Our starting design is a nanobody that lies across a largely helical face of the UPF0342 protein GX532_01655, from Bacillota.

The target sequence: MIYDQAHKLARAIRASSEYRDLKAAQKQLEKNEESQKVLHDFQAKQFEIQTLQMLGQEVSLEKKEEFEKMSEVLQFHPTVQDYLQAEYRMIKIMGDIQKIITDALGLDRFEVEE

The starting nanobody: QVQLVESGGGVVQTGDSLMLSCTVSGHTLNLHIAGWFRQTPRKQREFVAAISLSGGSTIYGNSVKGRFTVSRDNAKNMVYLRMNSLKPEDTAVYFCAVSRLPVRPTEPEEDYDYWGQGTQVTVSS

A model of the two together, with the target as the first chain:
């Protein structure tokens, strides 16, 4: 029963415009090695900054400025932009689904009482 | 978590200018695009303006184009909306919002992850 519903959900996601847009963007990105490198470099920097923030470490002004400059370069790479937009929307759907499930269970975090 | 606090709202007269500010604080993990929306009681939330992380790319709703300017100061974690030539139809609660979307500014409210509580702007005849 649970796994039958999970398979129905997976089919619904595969039928979504969000999934279609992601696959289309991936296909266009595969055709352009320069765009692939731009994406890789951007995502690597994004991950580095994200990791520092999650560890509570300060992100230097130099690193912030470098990231802002990399973000500006993206405006010249529409295939990278299309991919990042499609990826973001897919991640958001997956997060929304997880929130629906955890809210229905009512026990998603066991908040600490003070 | 992320908190957004709008300020600078108030009551002004037709033709006046006003600047709204939005302070973004908390765990600001990969918050890039910033935007402004507005809401009246009888209408759906309307897109006003959005700005890229670097400030190099901006978009505006048709009803405010040429009158409003969005800007940001990343060192202070601030986003601004300068509103010139205000009209009674600009009366609304103005919300700032931020997105983890790392690309070009975007209009759909579904693309924004965190929202402020809003600040009232009232433009008298």
């Amino acid at each position: 029963m649970i796994y039958d519903q999970a398979h129905k959900l997976a089919r619904a996601i595969r039928a979504s415009s969000e999934y279609r847009d992601l696959k289309a963007a991936q296909k266009q990105l595969e055709k352009n090695e320069e765009s692939q490198k731009v994406l890789h470099d951007f995502q690597a920097k994004q991950f580095e900054i994200q990791t520092l923030q999650m560890l509570g470490q300060e992100v230097s002004l130099e690193k912030k400025e470098e990231f802002e400059k990399m973000s500006e370069v993206l405006q010249f790479h529409p295939t990278v932009q299309d991919y990042l937009q499609a990826e973001y929307r897919m991640i958001k759907i997956m997060g929304d689904i997880q929130k629906i499930i955890t809210d229905a269970l009512g026990l998603d975090r066991f908040e600490v009482e003070e | 978590q992320v908190q957004l606090v709008e300020s600078g709202g108030g009551v002004v007269q037709t033709g006046d200018s006003l600047m709204l500010s939005c302070t973004v604080s908390g765990h600001t993990l990969n918050l890039h695009i910033a935007g402004w929306f507005r809401q009246t009681p009888r209408k759906q939330r309307e897109f006003v303006a959005a700005i890229s992380l670097s400030g190099g790319s901006t978009i505006y709703g048709n009803s405010v184009k040429g009158r409003f300017t969005v800007s940001r100061d990343n060192a202070k974690n601030m986003v601004y909306l300068r509103m010139n030539s205000l009209k009674p139809e600009d009366t609304a609660v103005y919300f700032c919002a931020v997105s983890r979307l790392p690309v070009r500014p975007t209009e759909p409210e579904e693309d924004y992850d965190y929202w402020g509580q809003g600040t009232q702007v009232t433009v008298s005849s």

Residues are numbered sequentially along each chain, not by an antibody convention. The structures and outcomes here all come from building and evaluating interfaces by computer, with nothing measured.

The nanobody's CDR1 touches the target's Q53 and F67, and CDR2 lies along the target's F67, E68 and E72. CDR3 runs over the stretch from the target's Q81 to K92, reaches across to F42, and forms salt bridges with D82, R89 and K92.

We begin with L29->R and P102->V, which together make a far poorer predicted binder than the start. The binder's L29 rests against the target's Q53, and its P102 against the target's F42 and L84. The variant cannot be placed reliably, so we have no new contacts to read and cannot divide the blame. We keep the start.

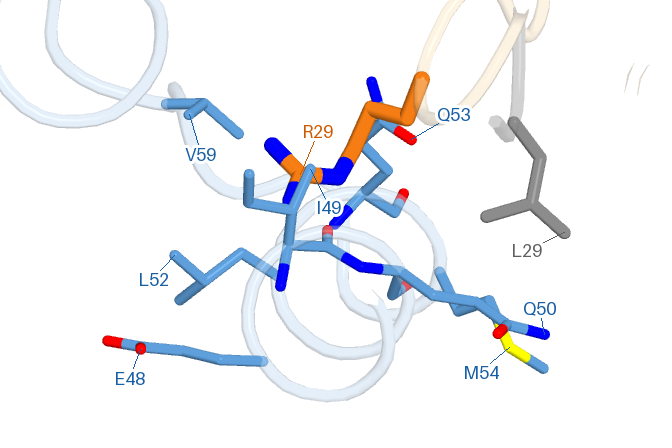
L29->R is laid onto the earlier pose near the target's I49, Q53 and V59, with the old side chain gray, the new one orange and target residues blue. These views use one predicted model apiece and draw its polar contacts as dashes; only those that persist from model to model count as bonds in the text.

With G55->Y in CDR2, the design is a poorer predicted binder than the start. The glycine has no steady contact with the target, and the tyrosine version has no dependable docked structure. The contacts leave this result unexplained, and we set it aside.

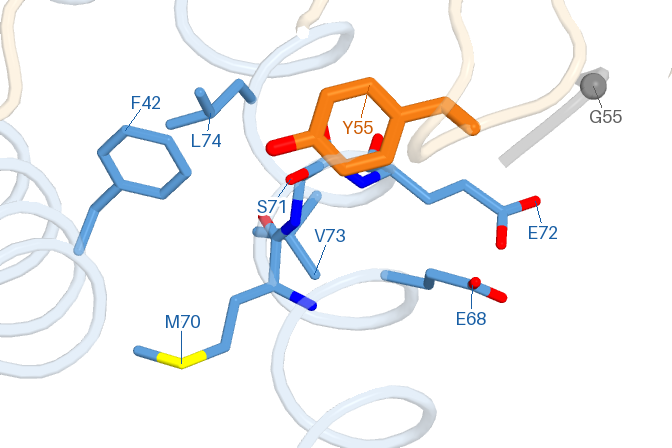
G55->Y is overlaid on the earlier pose beside the target's S71, E72 and L74.

Combining S99->F and P102->G gives a far poorer predicted binder. The binder's S99 hydrogen bonds to the target's Y88, which phenylalanine's side chain cannot do, while glycine removes the ring that meets the target's F42 and L84 and loosens the backbone. Either could matter, but the binding mode is uncertain. The start remains the running best.

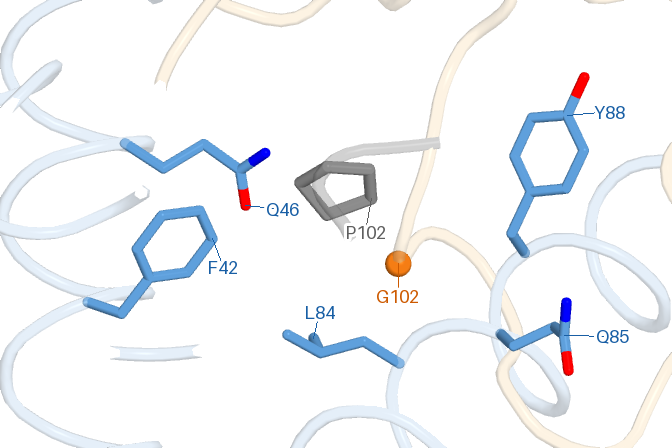
P102->G is shown on the earlier pose with the target's F42, L84 and Y88.

R100->G yields a predicted binder about as good as the start. The arginine leans on the target's Y88, and the glycine hydrogen bonds to that residue through its backbone instead. Elsewhere, the binder's L29 leaves the target's Q53, and its S99 loses the bond to Y88. The arginine side chain seems dispensable, but with no gain the edit is not kept.

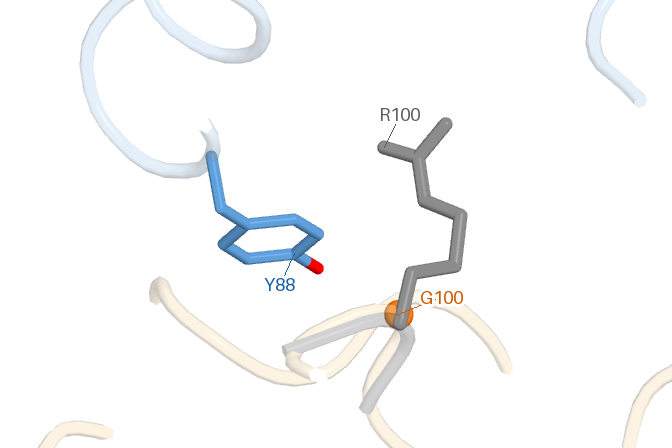
R100->G appears next to the target's Y88.

P102->Q, on its own, is a poorer predicted binder. It trades the compact ring lying against the target's F42 and L84 for a flexible, polar side chain, and its placement is doubtful. Every design that replaces this proline has fared worse, and this one isolates the change. Proline probably supplies both a nonpolar contact and a useful loop shape, so it stays.

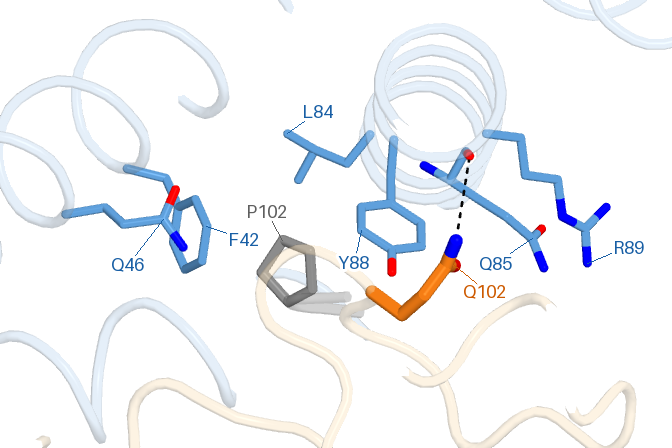
P102->Q is shown among the target's F42, Q46, L84 and Q85.

The pair R100->E and L101->M produces a better predicted binder than the start. The binder's E100 only grazes the target's Y88, where arginine had rested. Its M101 keeps leucine's contacts with the target's Q85 and Y88 and extends to R89. The binder's V103 also gains the target's Q85, while S99 gives up its bond to Y88.

Flexible methionine may fit this surface more closely, and swapping a positive charge for a negative one may suit a region bearing the target's R89 and K92. We cannot separate these effects. Both edits go into the new running best.

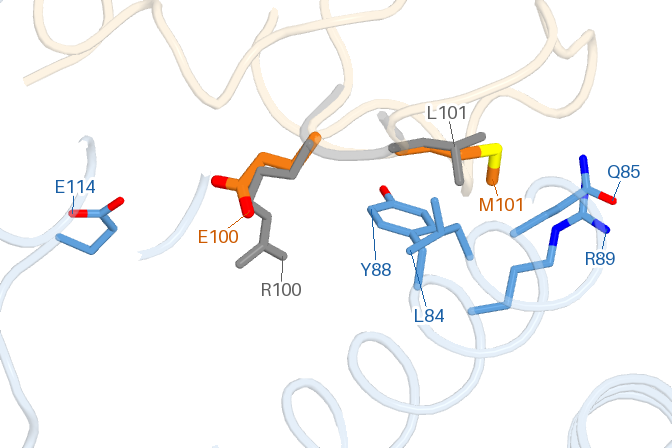
L101->M and R100->E are shown with the target's Q85, Y88 and R89.

Y112->G leaves us with a far poorer predicted binder than the running best. At this stage the binder's Y112 merely brushes the target's Y88 and K92, yet without it no reliable complex emerges. Such light contact does not explain the loss. The tyrosine may support CDR3 from within, and we retain it.

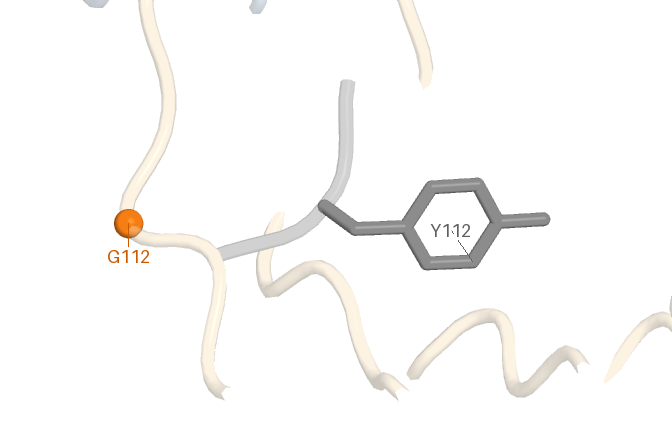
Y112->G is laid onto the earlier pose, with no target residue close enough to draw.

E110->L is also a far poorer predicted binder, with an uncertain position on the target. The binder's E110 hydrogen bonds to the target's K92 through its backbone, which leucine could in principle do too. Perhaps the negative charge helps near that lysine, or the side chain helps hold the loop in place. The glutamate stays.

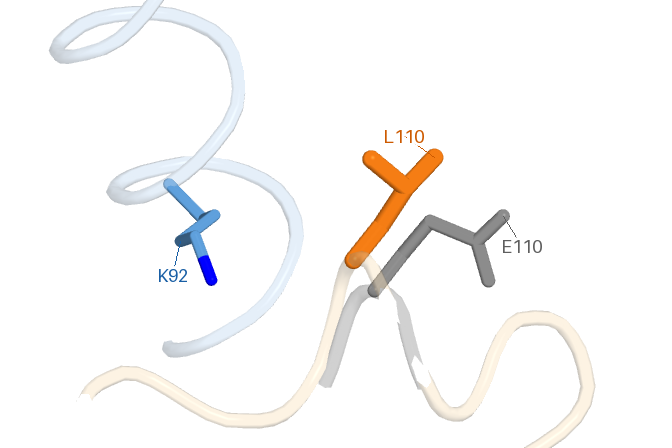
E110->L is overlaid on the earlier pose near the target's K92.

Next come L29->E and L53->N, and the result is a far poorer predicted binder. In the running best, the binder's L29 has shifted to lie against the target's I49, V59 and K64, and its L53 meets the target's F67 and E68. Both edits put polar groups where leucine covered partly nonpolar surface, a plausible cost. With no trustworthy structure we cannot say which matters more, and neither is kept.

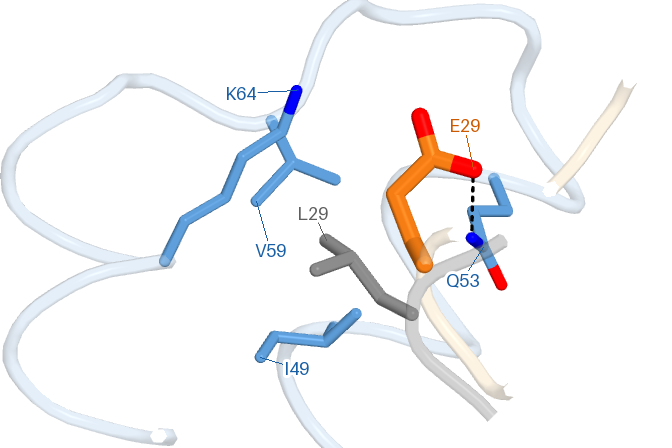
L29->E is shown beside the target's I49, Q53, V59 and K64.

We return to G55->Y, now alongside E100 and M101, and it is a better predicted binder than the running best. Where glycine made no lasting contact, tyrosine lies against the target's Q75 and hydrogen bonds to Q81, as suits a broad ring with a polar tip.

The surrounding interface adjusts. The binder's L29 gains the target's F67, its N30 bonds to the target's Q53, and its S54 meets the target's S71. Meanwhile the binder's L53 leaves F67, its framework N74 loses a bond to the target's E68, and its D111 stops pressing against Y88. The same edit hurt the starting design, so its value appears to depend on the rest of the binder, perhaps through how the nanobody sits. We carry Y55 forward.

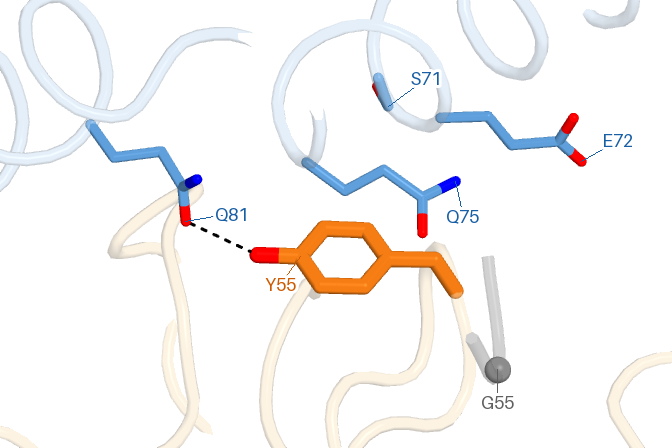
G55->Y is shown with the target's S71, E72, Q75 and Q81.

A far poorer predicted binder comes from R104->H. The binder's R104 lies along the target's Q81 and forms a salt bridge with D82. Histidine is shorter and mostly uncharged at neutral pH, so it probably cannot maintain that pairing, though the variant's placement is too uncertain to check. We keep arginine.

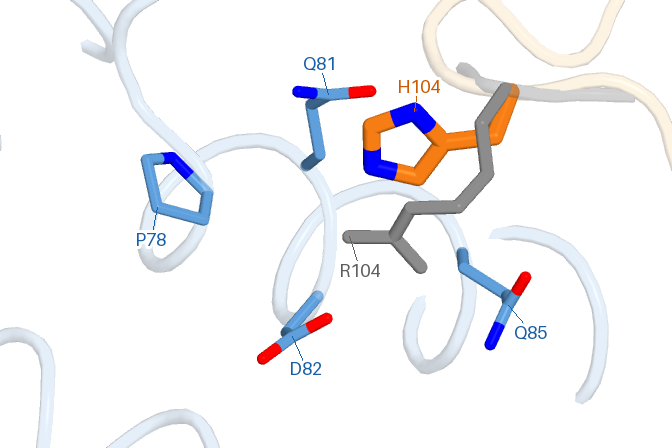
R104->H is laid onto the earlier pose near the target's P78, Q81 and D82.

Taken alone, L29->R makes a far poorer predicted binder. Leucine nestles against the target's I49, K64 and F67. Arginine loses I49 and F67, touches Q53, and brings its positive charge close to that of K64. The binder's T106 also loses a hydrogen bond to the target's R89. Repulsion may contribute, but the design carrying glutamate here also fared badly, so lost nonpolar contact is the explanation that fits both. Leucine stays.

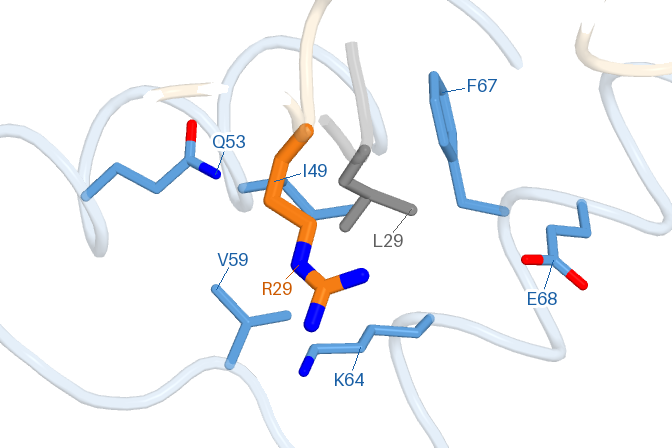
L29->R is shown among the target's I49, Q53, K64 and F67.

V103->S gives us a better predicted binder. Valine touches the target's Q81, L84 and Q85. Serine keeps Q85, gives up L84, and hydrogen bonds to the backbone of Q81. In addition, the binder's H32 reaches the target's F42, its Y55 meets the target's E72, and its R104 bonds to the backbone of the target's P78. A small hydroxyl-bearing side chain seems to let the loop settle against the helix, and this design becomes the running best.

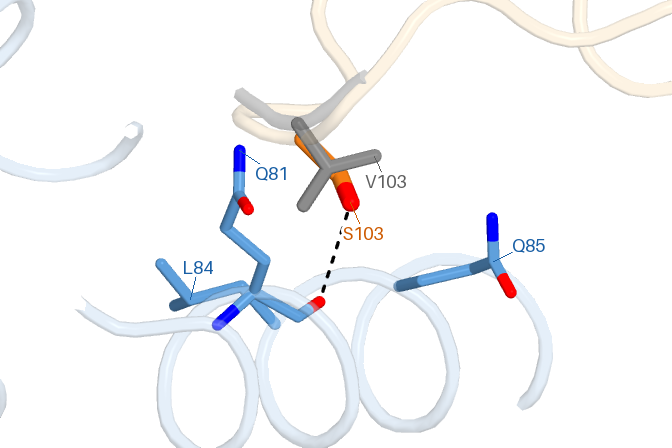
V103->S appears with the target's Q81, L84 and Q85.

With D113->Y we have a far poorer predicted binder. The binder's D113 sits against the target's Y88, hydrogen bonds to it, and forms a salt bridge with K92. Tyrosine is much larger and lacks the charge, and the variant finds no convincing arrangement. Losing this compact polar anchor is the likely cause, so we discard the edit.

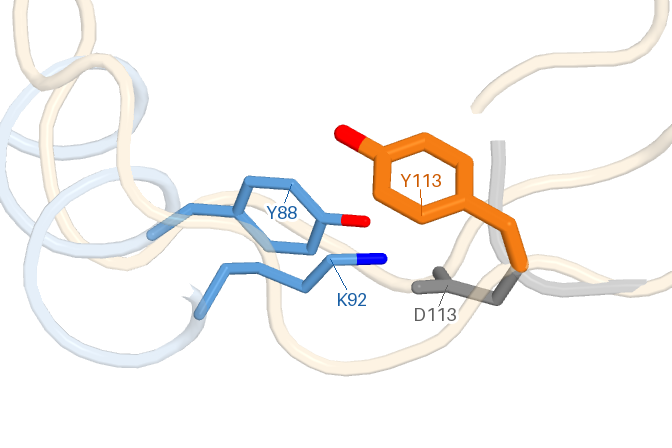
D113->Y is overlaid on the earlier pose beside the target's Y88 and K92.

Together, L29->H and S54->N make a poorer predicted binder. The binder's H29 retains the target's V59 and K64 but loses I49 and F67, while its N54 touches the target's S71 just as serine did. The binder's Y55 loses the target's E72, and its R104 loses the bond to P78. The pattern fits a preference for leucine at position 29, although the asparagine may share responsibility. Neither edit is kept.

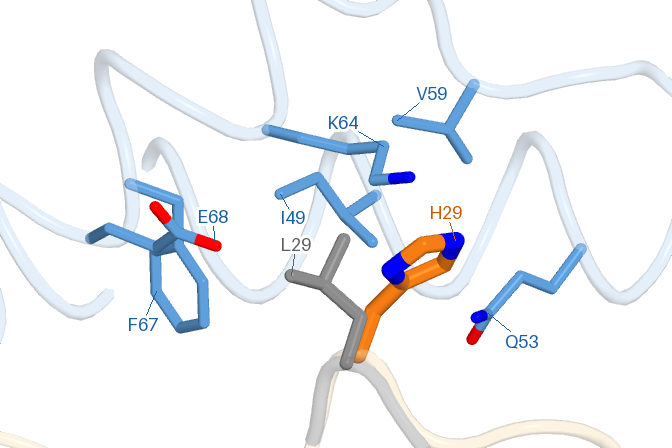
L29->H is shown with the target's I49, V59, K64 and F67.

S103->D is a poorer predicted binder than the running best. Aspartate loses serine's bond to the backbone of the target's Q81 and its contact with Q85, and touches the target's L74 instead. The binder's M101 gains the target's R89, and the backbones of its P102 and R104 bond to Q85, but the contacts with the target's F42, E72 and P78 that arrived with serine disappear. Unlike serine, a charged aspartate cannot donate a side-chain hydrogen bond to a backbone carbonyl, which may be why polarity alone is not enough. We keep serine.

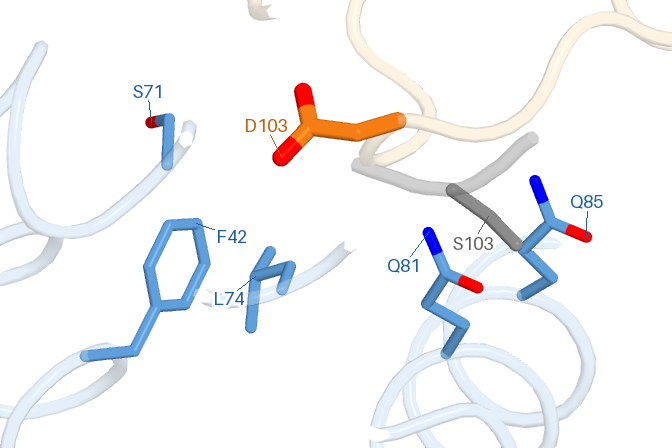
S103->D is shown among the target's F42, L74, Q81 and Q85.

D113->L results in a far poorer predicted binder, without a reliable docked structure. Leucine is closer than tyrosine to aspartate's size, but its side chain can neither hydrogen bond to the target's Y88 nor pair with K92. Both replacements remove the carboxylate, which suggests that this group is what matters. Aspartate stays.

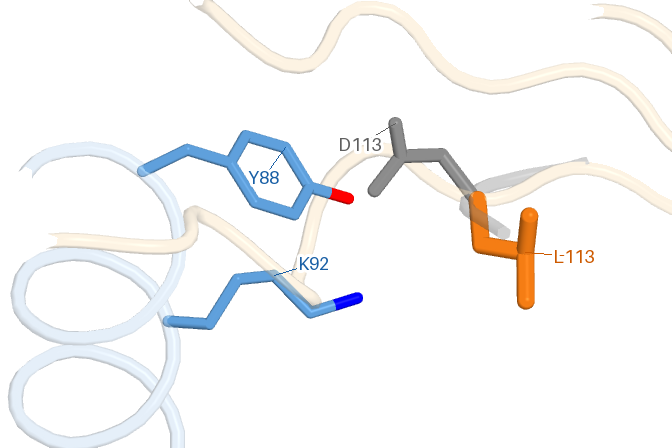
D113->L is laid onto the earlier pose beside the target's Y88 and K92.

The best design overall carries G55->Y, R100->E, L101->M and V103->S. It is a far better predicted binder than the start, and its interface is modelled with confidence.

Its sequence: QVQLVESGGGVVQTGDSLMLSCTVSGHTLNLHIAGWFRQTPRKQREFVAAISLSYGSTIYGNSVKGRFTVSRDNAKNMVYLRMNSLKPEDTAVYFCAVSEMPSRPTEPEEDYDYWGQGTQVTVSS

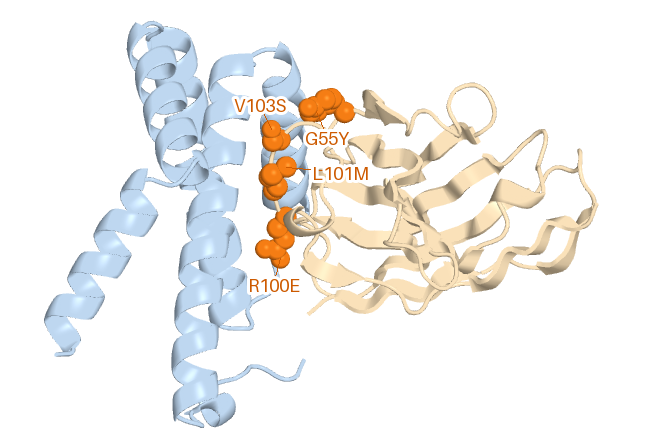
The whole final complex is shown with the target pale blue, the binder pale orange and the side chains that differ from the start as orange spheres.

So what does this target want? The predictions favor nonpolar side chains on its exposed hydrophobic patches: the binder's L29 against the target's I49, V59 and F67, and the binder's P102 against the target's F42 and L84. They favor complementary charges along CDR3, with the binder's R104 meeting the target's D82, its D111 meeting R89, and its D113 meeting Y88 and K92. Around the target's Q81, they favor side chains that can donate hydrogen bonds: a small serine at binder position 103, and a tyrosine at 55, which helped only once E100 and M101 were present. Those two are supported as a pair, with methionine lying on the target's Q85 and Y88.

The same predictions argue against charged or polar residues at binder position 29, replacing the proline at 102, aspartate at 103, and removing the charge at 104, 110 or 113. They also favor keeping the binder's Y112, even though it has little contact with the target.